Target, the phage tail assembly protein from Roseovarius sp. HI0049 (possibly one domain of it): MTKLKLEVPISHGGRTIRAVRIRRIPNRYIPKLCRAAEGDAFGFAEVAVALMTRLPEEVVGEFDAADFKRLALMLDRAIPKKLTTR

Starting design, a nanobody, numbered sequentially along the chain: QVQLQESGGGLVQAGGSLRLSCAASGSTDEVLIGGWYRQAPGKQRELVAVIIRDDEFQADSVKGRFTISRDNAKNTVYLQMDSLRPEDTAVYYCNALTDRDFLKKYWGQGTQVTVSS

Every structure and binding outcome below was computed by structure prediction; none was measured.

## Mutant 1: N95→A

Computed for N95→A: weaker binding to the target than the starting design, which remained the best design so far. N95, in the binder's CDR3, lay against the target's D40, and its side chain hydrogen-bonded to the backbone of the target's A41. The mutant gave no reliable pose, so its own contacts are unknown. Alanine cannot make a side-chain hydrogen bond, which probably explains the loss.

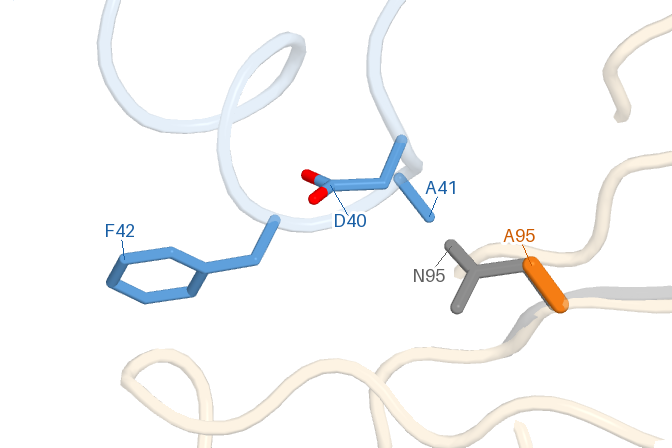
N95→A, laid onto the earlier design's pose, with the old side chain in gray, the new one in orange and target residues D40, A41 and F42 in blue. In every panel, a dashed line is a polar contact in that particular model; the description keeps to bonds found in a majority of the models.

## Mutant 2: N95→L

Following N95→L, the target was predicted to be bound worse than by the best design so far, which was retained. The mutation replaced the same CDR3 asparagine, with its contact to D40 and its hydrogen bond to the A41 backbone, by a larger, hydrophobic side chain. No trustworthy pose was obtained. Leucine restores bulk but not hydrogen bonding, so polarity appears to matter here.

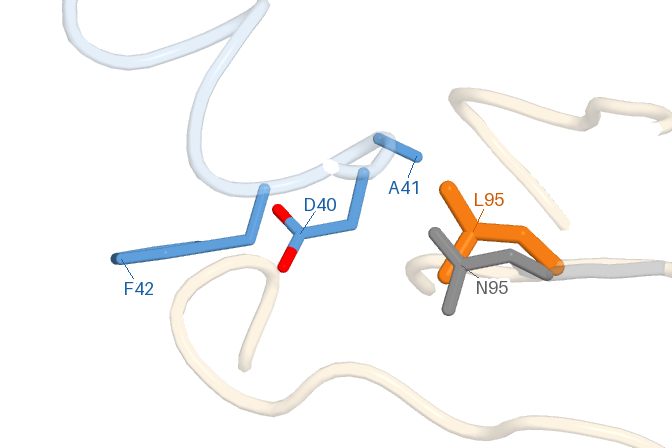
N95→L, laid onto the earlier design's pose, near target residues D40, A41 and F42.

## Mutant 3: I52→T

Predicted outcome for I52→T: loss of affinity. The best design so far was unchanged. I52, in CDR2, packed against the target's F44 and D76. The new contacts could not be read, because the predicted pose was unreliable. Threonine is smaller and more polar than isoleucine, and so probably a poorer partner for the aromatic F44.

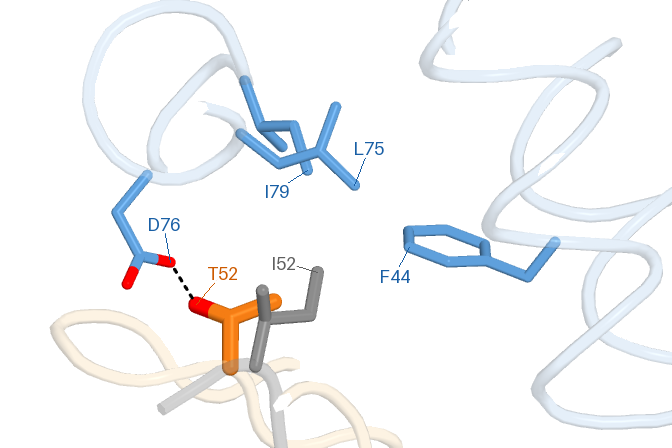
I52→T in CDR2, with target residues F44, L75, D76 and I79.

## Mutant 4: L103→F

The L103→F mutant behaved in the predictions as a binder equivalent to the best design so far, and was not carried forward. L103, in CDR3, had packed on the target's F42 and A65. The phenylalanine made only slight contact with F42 and F63. Since thinner contact brought no predicted penalty, L103 was probably not contributing much.

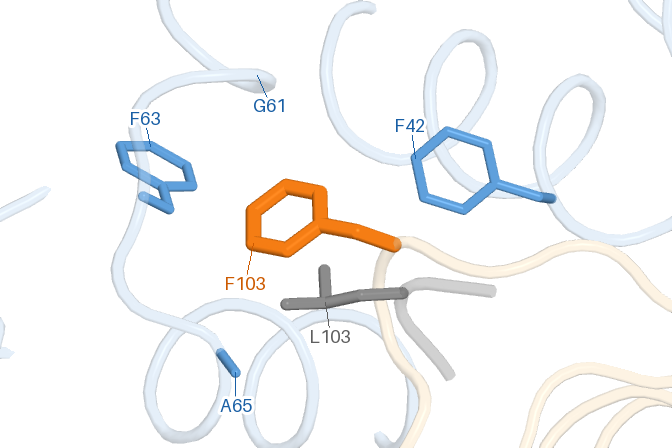
L103→F in CDR3, with target residues F42, G61, F63 and A65.

## Mutant 5: I33→H

It would seem from the predictions that I33→H left affinity for the target lower, so the best design so far stood. I33, in CDR1, packed on two small helical residues of the target, A41 and A45. The histidine mutant yielded no dependable pose. A more polar, aromatic ring probably suits this alanine-lined surface less well than isoleucine.

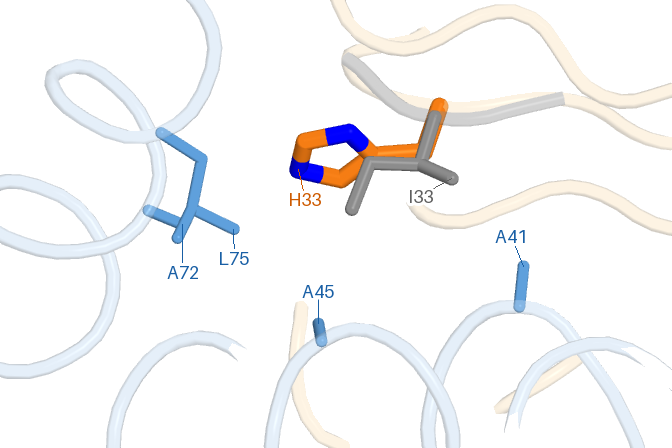
I33→H, laid onto the earlier design's pose, near target residues A41, A45, A72 and L75.

## Mutant 6: V50→I/F57→L

For the V50→I/F57→L mutant, binding was expected to be stronger than that of the best design so far, and both mutations were carried forward. Both sit in CDR2. V50 had made only marginal contact with the target's A37, whereas I50 packed on A37 and F44. F57 had packed on C34, A37 and L83; L57 kept C34 and L83, gave up A37 and added T84 and T85. Elsewhere, the binder's F102 lost its contact with A65. The extra hydrophobic contact of I50 may have helped, but the two mutations were never separated, so neither can be credited alone.

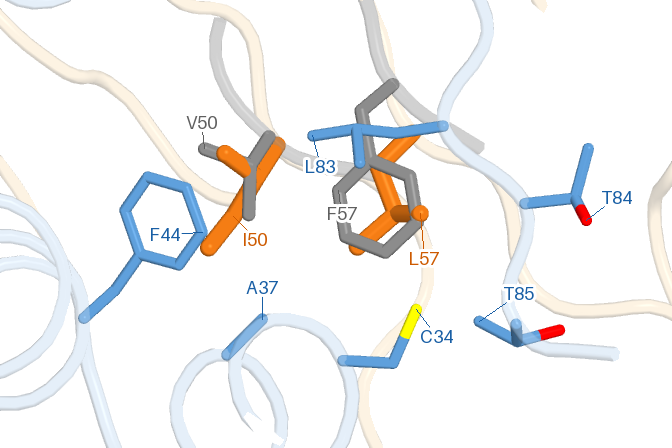
V50→I and F57→L in CDR2, with target residues C34, A37, F44, L83, T84 and T85.

## Mutant 7: N95→F

Computed for N95→F: much weaker binding to the target. The best design so far, now carrying I50 and L57, was kept. N95 still touched D40 and hydrogen-bonded through its side chain to the A41 backbone. The phenylalanine variant had no reliable pose. Like alanine and leucine, phenylalanine has no side-chain group to replace that hydrogen bond, a likely reason for the drop.

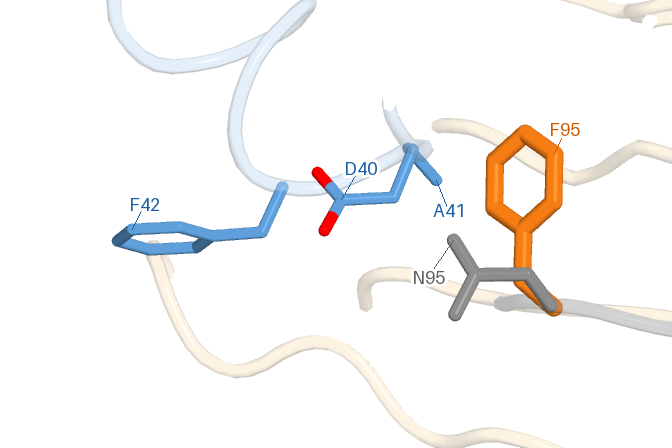
N95→F, laid onto the earlier design's pose, near target residues D40, A41 and F42.

## Mutant 8: N95→L

Following N95→L, this time in the I50/L57 background, the target was predicted to be bound far worse than by the best design so far, which did not change. The contacts at stake were again D40 and the A41 backbone, and again the mutant's pose was too uncertain to interpret. The repeat agrees with the view that this position needs a polar side chain.

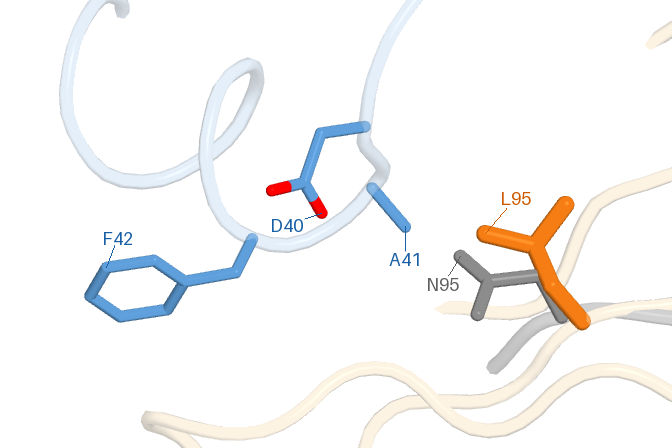
N95→L in the I50/L57 background, with target residues D40, A41 and F42.

## Mutant 9: F102→Y

Predicted outcome for F102→Y: no change in affinity. The mutation was not carried forward. F102, in CDR3, had packed on the target's F68, K69 and A72, while Y102 held no stable contact with the target. The contacts do not explain why this loss went without a predicted cost.

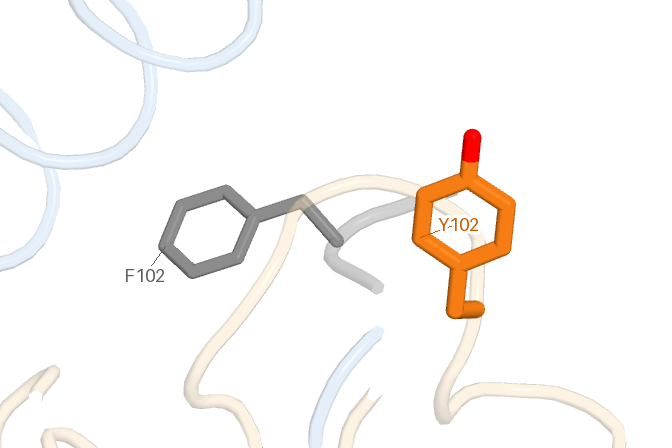
F102→Y, with the old binder laid onto the new pose and no target residue close enough to be drawn.

## Mutant 10: L97→E

The L97→E mutant behaved in the predictions as a badly compromised binder, and the best design so far was retained. L97, in CDR3, packed on the target's F42. No confident placement was found for the glutamate version. Putting a negative charge where a hydrophobic side chain had met an aromatic one is the probable fault.

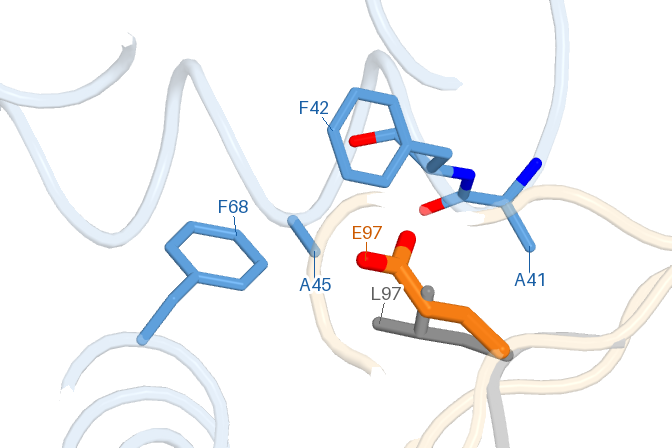
L97→E, laid onto the earlier design's pose, near target residues A41, F42, A45 and F68.

## Mutant 11: I33→Y

It would seem from the predictions that I33→Y left affinity lower, and the best design so far was unchanged. I33 now packed on the target's F44 as well as A41 and A45. The tyrosine mutant's pose could not be trusted. As with histidine, a polar-edged aromatic ring probably fits this site less well than a compact aliphatic side chain.

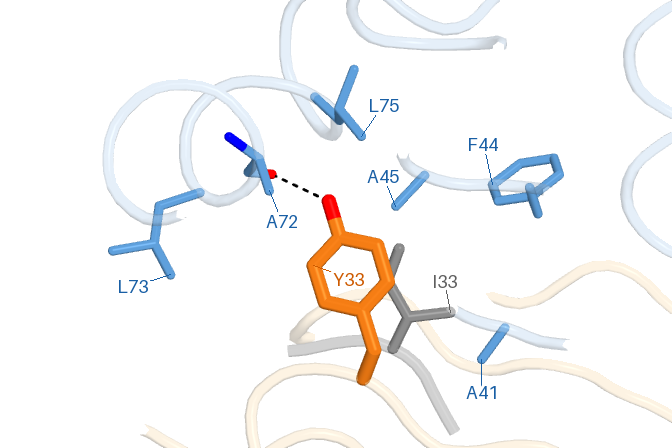
I33→Y in CDR1, with target residues A41, F44, A45, A72, L73 and L75.

## Mutant 12: L57→V/A96→L

For the L57→V/A96→L mutant, binding was expected to be on par with that of the best design so far, so neither mutation was kept. In CDR2, L57 had packed on C34, L83, T84 and T85; V57 packed on F44 and L83. In CDR3, A96 had made slight contact with A41, and L96 made none that lasted. Y37 gained a side-chain hydrogen bond to the D40 backbone, and E56 gained contact with K82 and a backbone pairing with L83, but I33 lost F44 and N95 lost D40. These gains and losses may have offset one another.

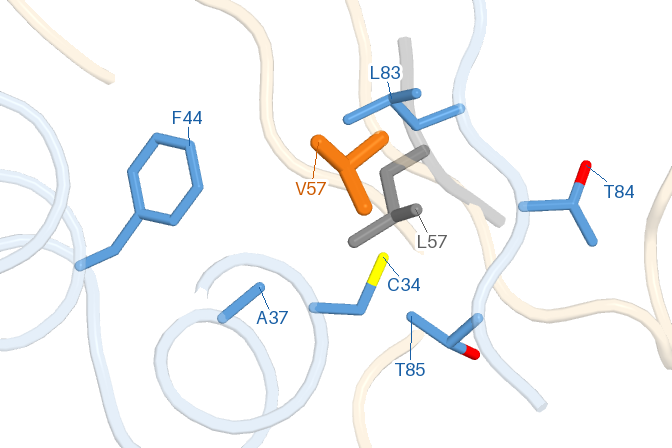
L57→V in CDR2, with target residues C34, A37, F44, L83, T84 and T85.

## Mutant 13: I52→L

Computed for I52→L: tighter binding to the target. L52 was carried forward. I52 had packed on F44, and L52 packed on both F44 and D76. Y37 gained a side-chain hydrogen bond to the D40 backbone, and the backbone of D54 gained one to D76, though this set two negative charges close together. R53 lost its contact with D76. The wider contact of a side chain that stayed hydrophobic may account for the improvement.

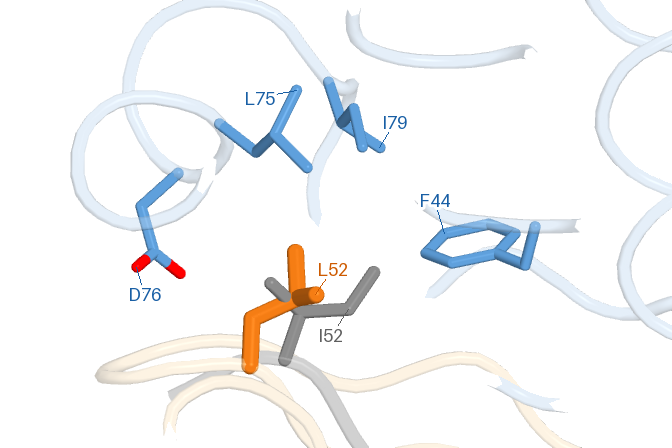
I52→L in CDR2, with target residues F44, L75, D76 and I79.

## Mutant 14: D55→T

Following D55→T, the target was predicted to be bound far better than by the best design so far, and T55 was carried forward. D55, in CDR2, had a backbone hydrogen bond to D76, a side-chain hydrogen bond to the K82 backbone, and contact with K81. T55 kept the backbone bond, added a side-chain hydrogen bond to D76, and packed on I79 and K81. Nearby, L52 gained L75, D54 gained K81, and E56 gained a backbone pairing with K81. Removing a negative charge near the target's acidic D76 probably helped.

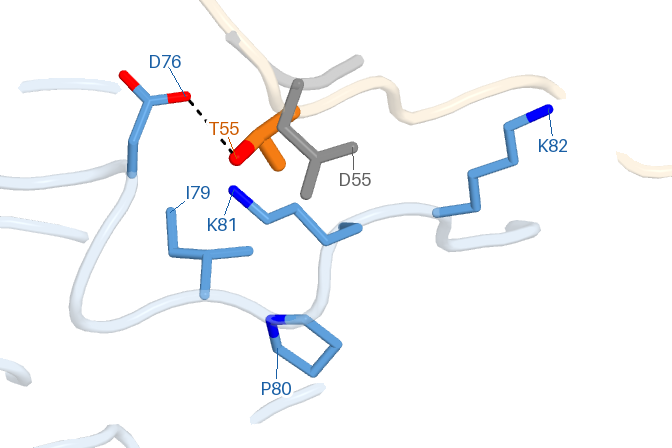
D55→T in CDR2, with target residues D76, I79, P80, K81 and K82.

## Mutant 15: D54→T

Predicted outcome for D54→T: no change in affinity. The best design so far kept D54. That residue had a backbone hydrogen bond to D76 and a salt bridge with K81, but its charge also lay near that of D76. T54 kept the backbone bond and added a side-chain one to D76, while K63 lost contact with T84. Losing both the attraction to K81 and the repulsion from D76 may have balanced out.

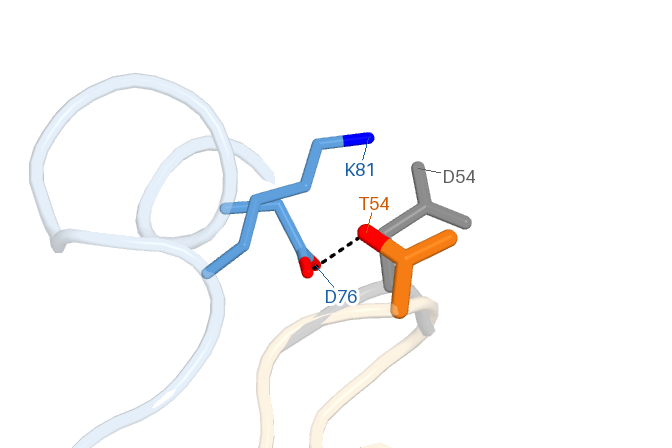
D54→T in CDR2, with target residues D76 and K81.

## Mutant 16: T55→W

The T55→W mutant behaved in the predictions as a severely compromised binder, so T55 stayed. The tryptophan packed on F44, I79 and L83 and hydrogen-bonded through its side chain to the P80 backbone, but both of T55's hydrogen bonds to D76 were gone. R53 and D54 also lost their backbone bonds to D76, and L52 lost F44. The much larger side chain probably displaced its neighbors.

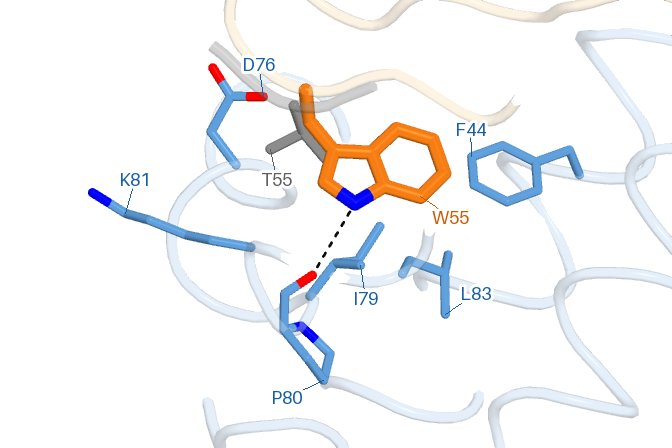
T55→W in CDR2, with target residues F44, D76, I79, P80, K81 and L83.

## Mutant 17: K105→S

It would seem from the predictions that K105→S left affinity for the target higher, and S105 was carried forward. K105, in CDR3, had packed on D40 and formed a salt bridge with it. S105 still touched D40 and hydrogen-bonded to it. L57 gained T84 but lost A37, and D60 lost R86. The contacts do not clearly explain why giving up a salt bridge helped.

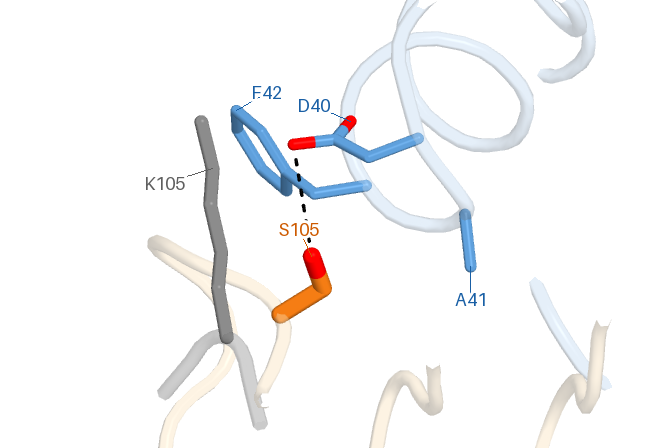
K105→S in CDR3, with target residues D40, A41 and F42.

## Overall best design

The K105→S mutant was the overall best, predicted to bind far better than the starting design. It carries V50→I, I52→L, D55→T, F57→L and K105→S: QVQLQESGGGLVQAGGSLRLSCAASGSTDEVLIGGWYRQAPGKQRELVAIILRDTELQADSVKGRFTISRDNAKNTVYLQMDSLRPEDTAVYYCNALTDRDFLKSYWGQGTQVTVSS

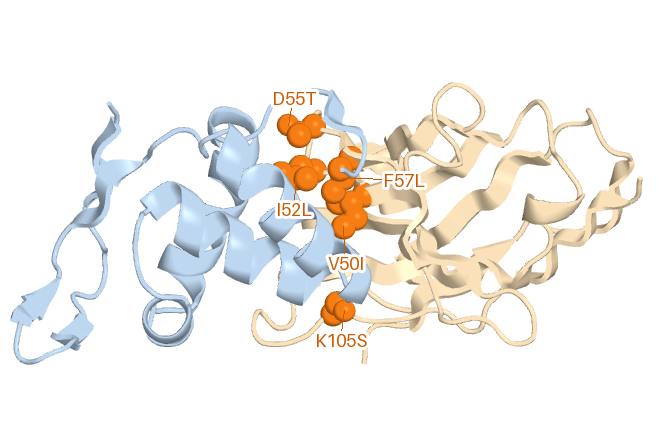
The whole final complex, with the target in pale blue, the binder in pale orange and the side chains that differ from the start as orange spheres.

## What this target wants from a binder

The predictions favor a hydrophobic CDR2 center against the target's F44. At position 52, leucine was preferred to isoleucine, and threonine was disfavored. Isoleucine at 50 and leucine at 57 came in together, so their separate value is unknown; valine at 57 was tolerated, but only alongside a second mutation.

Beside D76, the predictions favor a small, neutral, hydrogen-bonding side chain at position 55: threonine outranked both aspartate and tryptophan. At 54, aspartate and threonine were equivalent.

In CDR3, position 95 calls for asparagine, whose side chain bonds to the A41 backbone; alanine, leucine and phenylalanine were all disfavored. Position 97 favors leucine against F42 and should not carry a negative charge. Near D40, serine at 105 was preferred to lysine, for reasons that remain unclear. Positions 102 and 103 tolerated the single aromatic changes tried.

In CDR1, position 33 favors isoleucine against A41, F44 and A45, over histidine or tyrosine. D99, never varied, forms a predicted salt bridge with K69 and is reasonable to keep.